Client: My target is Elongin-B from Ecdysozoa, possibly just one domain of it: MDVFLMVRRKKLSIFTDCKDNTSVFELKKIIEGILKVPPENQQLFNKDNILMEDDKSLAEYGLTSIVAKAQCPATVGLAIRMDNGEFEPLEITPLSSPPDLPYVMKSQETNGQEQTS

The starting design is a 93-residue minibinder: GIPLRIRIRYNRYLKPLRVRARLRSGREYELRFRRPREGEEEEEEEEEEIVILQSERNREKLKEMLRTFFRELFGGDDEFFEEAMRFLDRVLQ

Folding the sequences together gives this model.
């Protein structure tokens, strides 16, 4: 069963697919192939900011085909180990603009407003 | 190989200026959006989003993921969104 993910770190977005029985370690290997960062220097977090353990499956962290769909991929946070040996804090930059709301929601919420004023 | 990589560059008003895509083969594509109003070009400040697409099984699902991403990214400017989706159609054909 396919699971569709958006791995996020700062301004980086990695879109990938895998199976719900894929291990967290296997996902780290996919990321290694892209970023050249070994798994021991990665931390992955689910949407509740729970640190995911290497030997668990994605499904054990709620990343299942029911919730992680191509039209609405599940977000996985990524933090990378710094040169001092500690992991950077998890940081995900909002997409491109400081969000007001997504364009559709902003329009609807401001239509009492013209501006919502 | 290197997966599909997309770089998106913006001016300081966070309006997109260009999208550049690089395929695993090394082939590159570029979309330049229409110029913003005058003034805005003078203040070209570049923030960059880097999007990496790693899917070998289903190009249509890849496009679905990017549709939602681009819709959120372009913040309701349907013209930029539609241009980006047409660009993606060319890149992923």

How does it sit?

Consultant: All structures and binding outcomes here are computed predictions, not measurements. The binder's first helix lies across a mostly nonpolar target surface. Its Met65 meets target Phe4, Phe15, Ala70 and Pro73, and its Phe69 meets target Met6, Phe15 and Leu95. Binder Arg57 forms salt bridges with target Asp2 and Asp17. This design is our initial reference, the best so far, and each variant is built on the current reference.

Client: Suppose Leu66Tyr + Asp78Val were introduced into the binder. What would happen to its binding?

Consultant: It would probably weaken. In the first helix, tyrosine rests against target Phe15 as leucine does, while position 78, in the second helix, has no stable target contact either way. The binder repositions, perhaps to accommodate the ring, but neither substitution can be blamed individually.

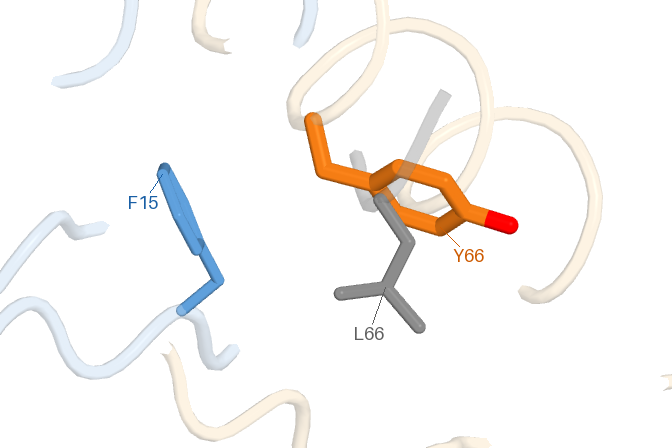
Leu66Tyr beside target Phe15, with the old side chain gray, the new one orange and target residues blue. Dashes in these pictures mark polar contacts in a single prediction; the text follows the consensus of the predictions, so the two can differ.

Client: Is Leu62Met an improvement or a regression over the reference?

Consultant: A predicted improvement. Leu62, in the first helix, has no lasting hold on the target, whereas methionine reaches target Phe15 and Thr16. Its longer, flexible chain plausibly fits that surface better, although the binder moves and its Arg5 loses a hydrogen bond to target Ile34's backbone. This becomes the reference.

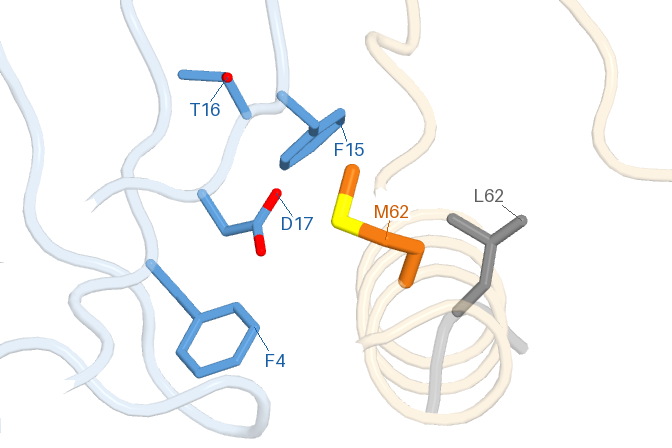
Leu62Met with target Phe4, Phe15, Thr16 and Asp17, the old binder overlaid on the new pose.

Client: Is Leu53Met + Glu72Gln something I'd regret ordering?

Consultant: Probably; predicted binding gets worse. Loop residue 53 keeps its backbone hydrogen bond to target Phe15 and its contacts with Thr16 and Ile34. In the first helix, Gln72 settles against target Leu95, which glutamate only grazes. The binder shifts, gaining hydrogen bonds elsewhere but losing the one from its Ser55 to target Asp17, so the cause is unclear.

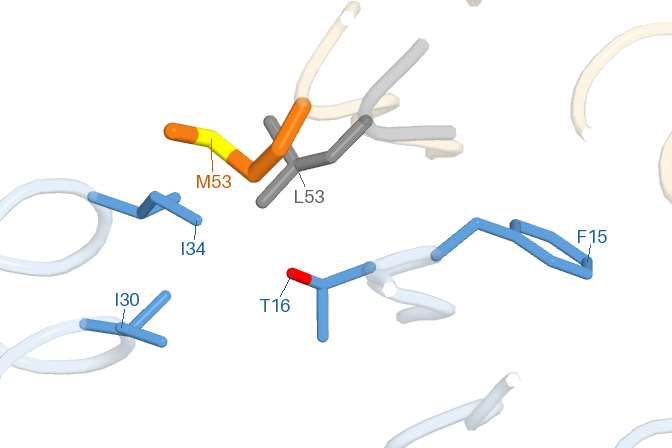
Leu53Met among target Phe15, Thr16, Ile30 and Ile34.

Client: Which binds more strongly, Leu14Val or the reference?

Consultant: The reference, in the prediction. This loop leucine has no consistent target contact, and valine merely brushes target Pro99 in an altered pose. Branching close to the backbone may suit the loop poorly, but the contacts don't settle it.

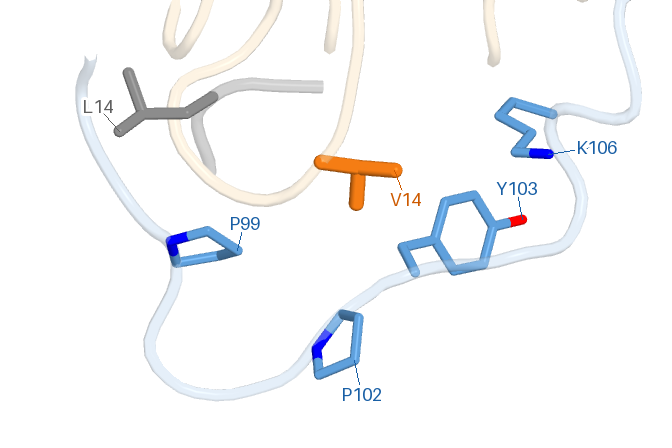
Leu14Val near target Pro99, Pro102, Tyr103 and Lys106, with the old binder superimposed on the new pose.

Client: Is Arg35Met predicted to strengthen or weaken binding?

Consultant: Predicted to weaken it. Neither residue engages the target from this loop position. The binder rearranges, however, and its Glu49 loses a backbone hydrogen bond to target Lys11 and contact with Leu12. Despite gains along the first helix, this suggests an indirect cost.

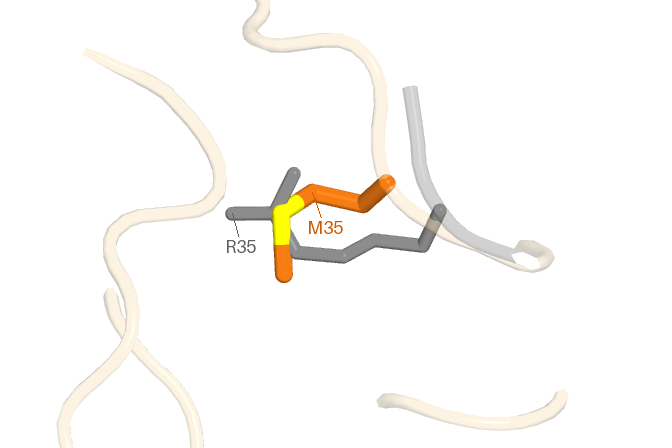
Arg35Met, with the old binder overlaid on the new pose and no target residue close enough to draw.

Client: What would happen if I introduced Glu46Tyr?

Consultant: Binding would likely weaken. Glu46, in an acidic binder loop, lies against target Lys11 and forms a salt bridge with it. Tyrosine hardly reaches that lysine, and the binding position changes. Losing the charge pairing is a plausible cause.

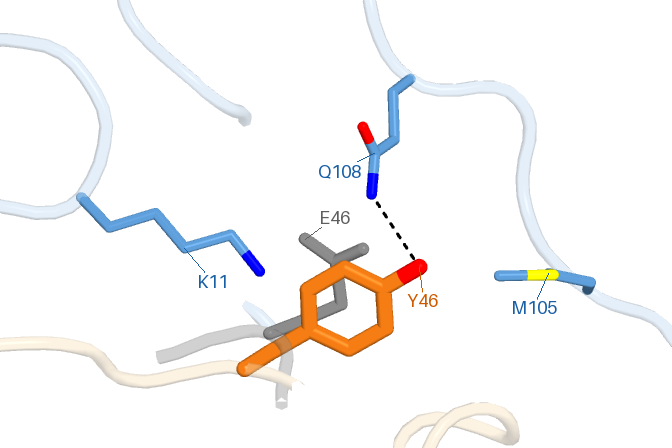
Glu46Tyr with target Lys11, Met105 and Gln108.

Client: Is Arg35Leu a step forward or back?

Consultant: A step back, as modelled. Leucine makes no stable target contact either, and the binder moves, with its Arg5 regaining the bond to target Ile34's backbone. Both nonpolar replacements do worse, so arginine may help the loop's shape or charge balance, though no direct contact shows this.

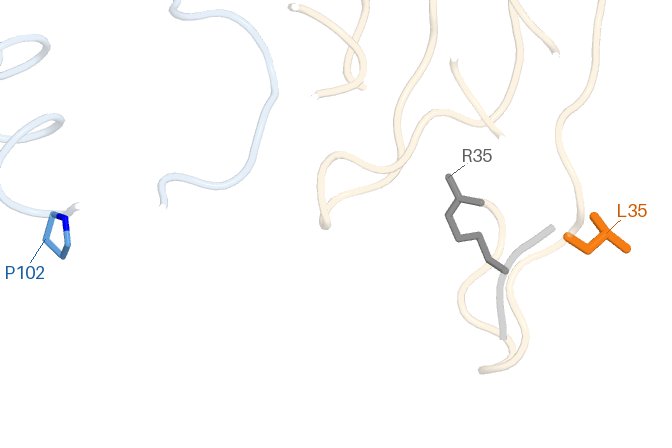
Arg35Leu near target Pro102.

Client: Would I regret ordering Tyr10Arg + Glu49Leu?

Consultant: No, predicted binding improves. In the first strand, Tyr10's contact with target Ser96 gives way to an arginine hydrogen bond to target Leu95's backbone. In the fourth strand, Glu49 pairs through its backbone with target Lys11 and Ser13, whereas Leu49 lies against target Phe15, a natural partner for a nonpolar side chain.

The strand appears to slide by one residue: binder Glu48 now pairs with target Lys11, and Glu45 takes over the salt bridge from Glu46. The credit can't be divided, and both substitutions enter the reference.

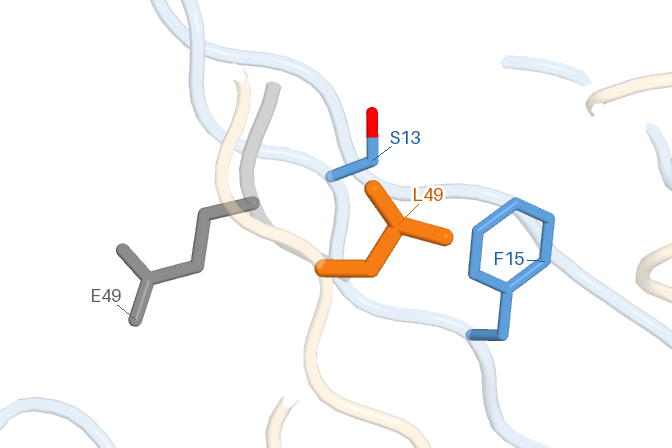
Glu49Leu beside target Ser13 and Phe15, with the old binder laid over the new pose.

Client: How does Leu14Tyr + Ile50Leu rank against the reference?

Consultant: They look equivalent in predicted binding. Loop residue Tyr14 leans on target Ser97 and Pro98, where leucine only skims Ser96 and Ser97. Leu50 keeps the strand's backbone bonds to target Ser13 and Phe15 and its contacts with Leu12 and Ile34, adding Ile14. As the binder resettles, losses such as its Glu72 contact with target Leu95 may offset the gains. The reference stays.

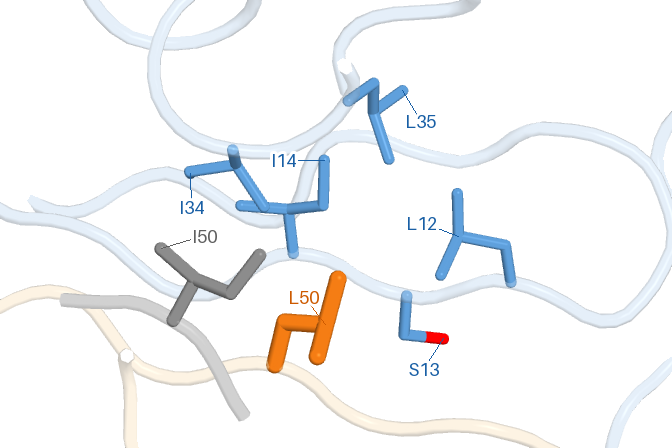
Ile50Leu among target Leu12, Ser13, Ile14, Ile34 and Leu35.

Client: Should Leu14Ile + Asn58Leu strengthen or weaken binding?

Consultant: The prediction is weaker binding. Ile14 loses the loop's faint target contact. Asn58, in the first helix, hydrogen-bonds to target Asp2 and Asp17 and touches Phe4, while leucine simply sits against Asp17. Binder Ser55 also loses its backbone bond to that aspartate. A nonpolar group beside a carboxylate is a likely cost, though this pair doesn't isolate it.

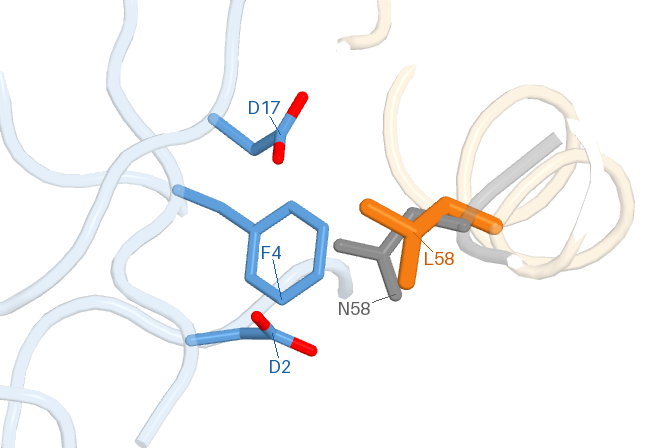
Asn58Leu facing target Asp2, Phe4 and Asp17.

Client: Suppose I made Arg5Gln + Leu14Val. What then?

Consultant: Binding would probably drop. In the first strand, glutamine gives up arginine's marginal contact with target Ile34. Val14 rests on target Ser97, but binder Leu53 loses touch with target Asp17. These small changes explain little, though valine at 14 also fares worse alone.

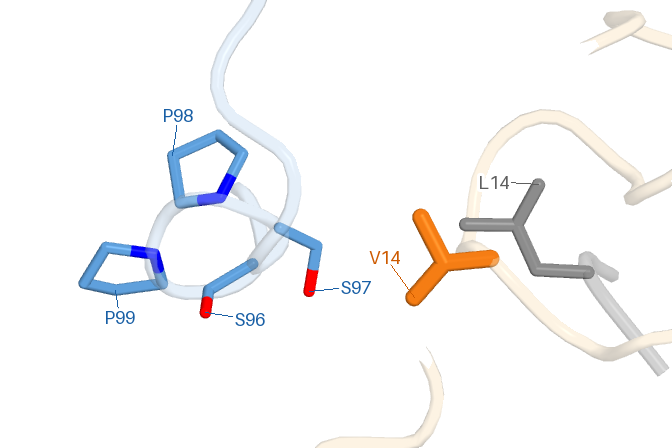
Leu14Val beside target Ser96, Ser97, Pro98 and Pro99.

Client: Is Arg12Phe + Glu46Gln an improvement or a regression?

Consultant: A predicted regression. Phe12 lies along target Ser97, Pro98 and Pro99, which the loop arginine doesn't engage, and position 46 stays only just within reach of target Lys11. Rings often suit prolines, but binder Val51, Leu53 and Gln54 lose their respective contacts with target Phe15, Asp17 and Ile30, which may outweigh the gains.

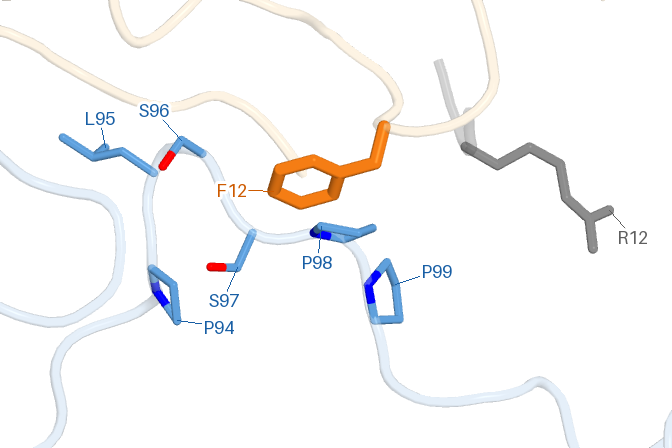
Arg12Phe along target residues Pro94 to Pro99, with the old binder overlaid on the new pose.

Client: Is Leu53Glu an order I'd regret?

Consultant: Not really; predicted binding is unchanged. The loop leucine rests on target Asp17, while glutamate scarcely meets it, as might be expected of like charges. New contacts from binder Ile50 to target Ile14, and from Met62 to target Phe4 and Phe15, may compensate. We keep leucine.

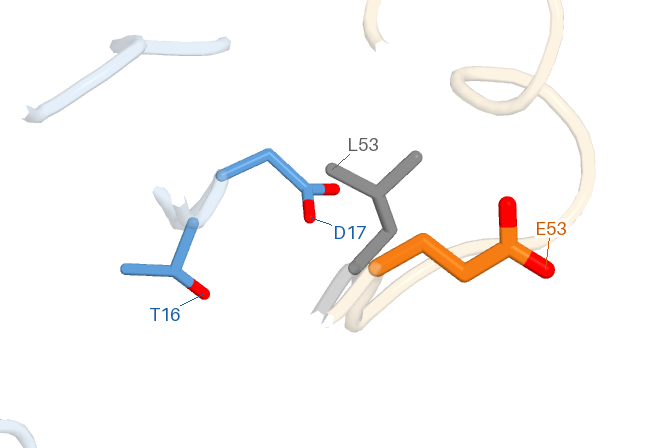
Leu53Glu next to target Thr16 and Asp17.

Client: Rank Asn58Ile against the reference.

Consultant: The reference is predicted to bind more strongly. Isoleucine still touches target Phe4 but cannot hydrogen-bond to Asp2 or Asp17, and binder Ser55's backbone bond to Asp17 goes too. With only one substitution, this is clearer evidence that the polar network matters.

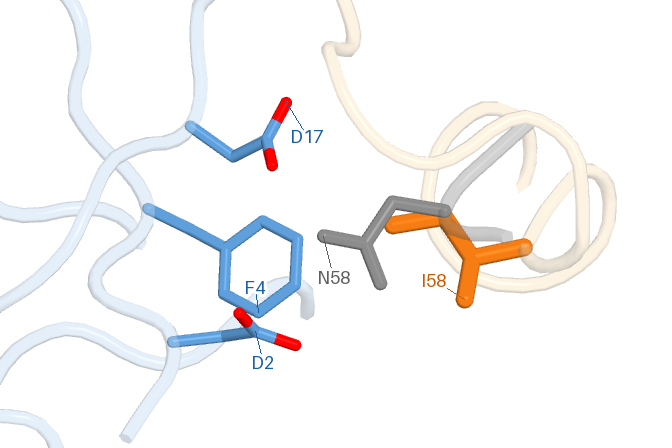
Asn58Ile facing target Asp2, Phe4 and Asp17.

Client: Is Tyr13Leu expected to strengthen or weaken binding?

Consultant: Neither; predicted binding stays about the same. This loop tyrosine only grazes target Pro99, and leucine makes no lasting contact, so there seems little to lose. The reference is unchanged.

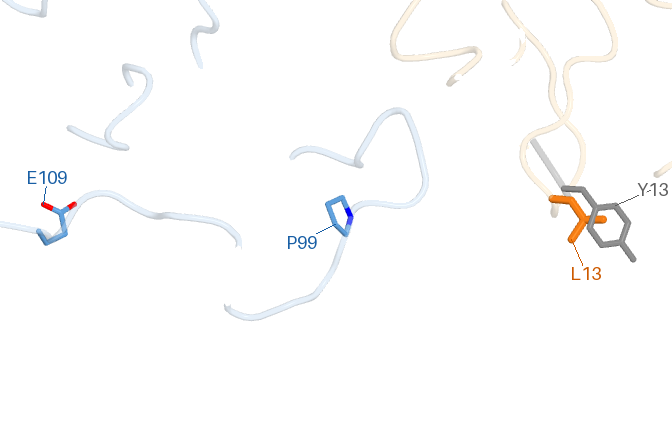
Tyr13Leu near target Pro99 and Glu109.

Client: What would Arg12Tyr + Asn58His do to binding?

Consultant: It would likely weaken it. Tyr12 adds only glancing contacts with target Pro99 and Asp100. His58 preserves the hydrogen bonds to target Asp2 and Asp17, yet binder Glu64 loses contact with target Gln71, and Phe69 with target Met6. The larger ring may disturb the helix, or the loop substitution may be responsible, since both designs with an aromatic residue at 12 do worse.

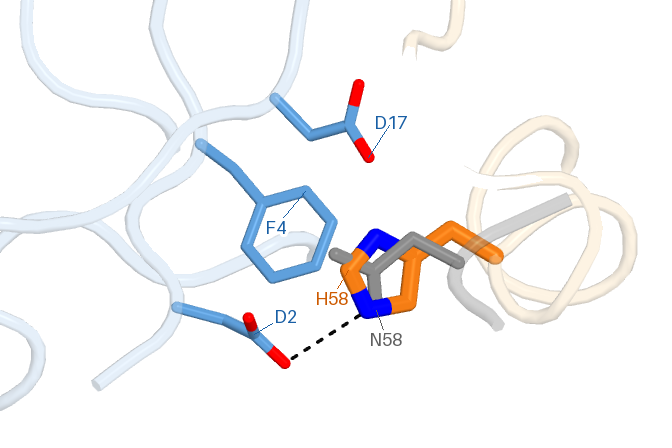
Asn58His with target Asp2, Phe4 and Asp17.

Client: Is Arg37Tyr better or worse than the reference?

Consultant: Better, by prediction. Neither side chain holds the target from this loop position. Instead, binder Glu43 takes over the salt bridge to target Lys11, and Glu45 bonds to that lysine through its backbone. Removing a positive charge may free the acidic loop to fit better, though that is an inference. Tyr37 joins the reference.

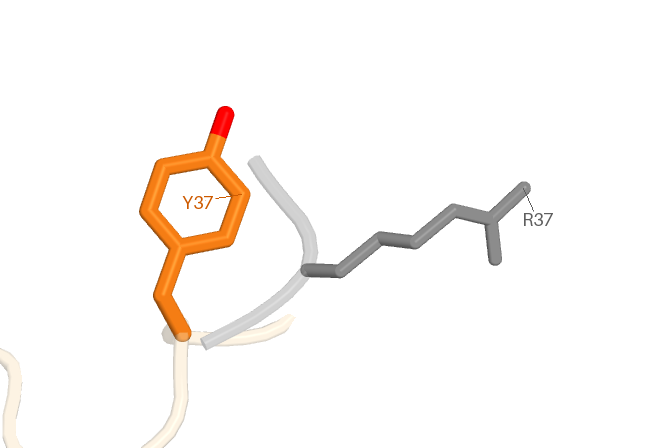
Arg37Tyr, with the old binder superimposed on the new pose and no target residue near enough to show.

Client: Would Leu53Tyr be a regrettable order?

Consultant: Probably; modelled binding worsens. Tyrosine makes less contact with target Asp17 than leucine does. Binder Ile52 loses its backbone bond to target Thr16, and the new Glu43 and Glu45 links to target Lys11 disappear. Glutamate also loosens the Asp17 contact without penalty, so these wider losses, perhaps caused by the ring's bulk, are the likelier explanation.

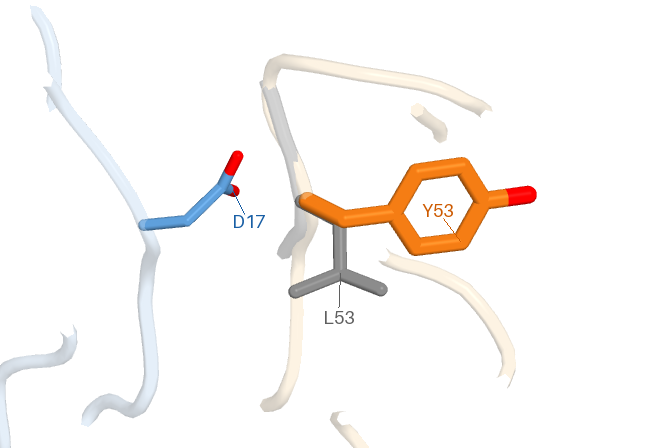
Leu53Tyr beside target Asp17.

Client: Which binds more strongly, Ser55Lys or the reference?

Consultant: Neither; the predictions are on par. This loop residue bonds to target Asp17 through its backbone, which lysine can do equally well. Lysine puts a positive charge near target Lys19, but binder Arg57 is no longer close to it, so the repulsions may simply trade places. Serine stays.

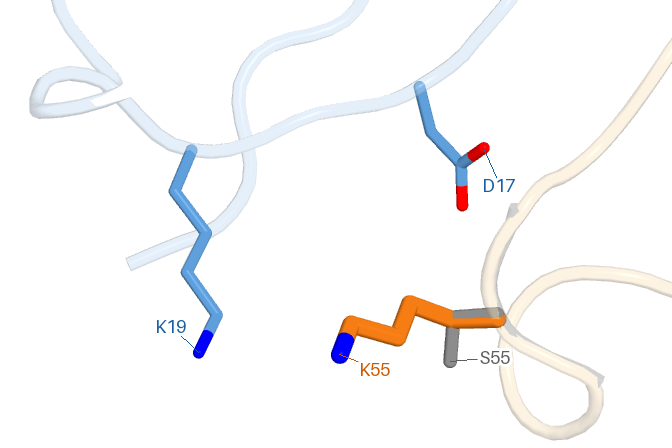
Ser55Lys with target Asp17 and Lys19.

Client: Which design is best overall?

Consultant: The one carrying Tyr10Arg + Arg37Tyr + Glu49Leu + Leu62Met. Its predicted binding is far better than the starting design's, and its interface is modelled with confidence: GIPLRIRIRRNRYLKPLRVRARLRSGREYELRFRRPYEGEEEEEEEEELIVILQSERNREKMKEMLRTFFRELFGGDDEFFEEAMRFLDRVLQ

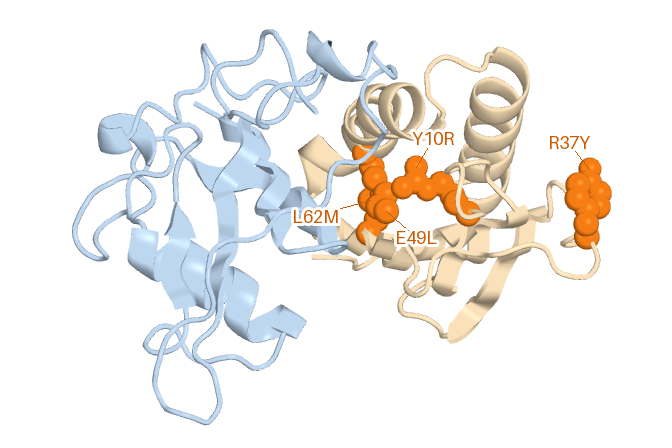
The final complex, with the target pale blue, the binder pale orange and side chains that differ from the start as orange spheres.

Client: What does this target want from a binder?

Consultant: The predictions favor a strand and a helix sharing target Phe15. Binder residues 48, 50 and 52 pair through their backbones with target Lys11, Ser13 and Phe15. Nonpolar side chains suit this strand: Leu49 and Val51 cover target Phe15, while Ile50 and Ile52 meet target Ile34. On the helix, hydrophobic Met65, Leu66, Phe69 and Leu73 together cover target Phe4, Met6, Phe15 and Leu95. Methionine is favored at 62, although it has no steady contact in the final model.

Around that core, the predictions favor polar partners: an acidic loop for target Lys11, Arg10 for target Leu95's backbone, Arg57 for target Asp2, and a small hydrogen-bonding asparagine at 58 for target Asp2 and Asp17. Binder positions 13 and 55 tolerate the replacements tried, as does 53 with glutamate.

They disfavor nonpolar residues at 58 or 35, valine at 14, and tyrosine at 53 or in place of a glutamate paired with target Lys11. Aromatic residues at 12 are also suspect, though tried only in pairs, since extra contact with the target's proline-rich stretch brings no predicted gain in these designs.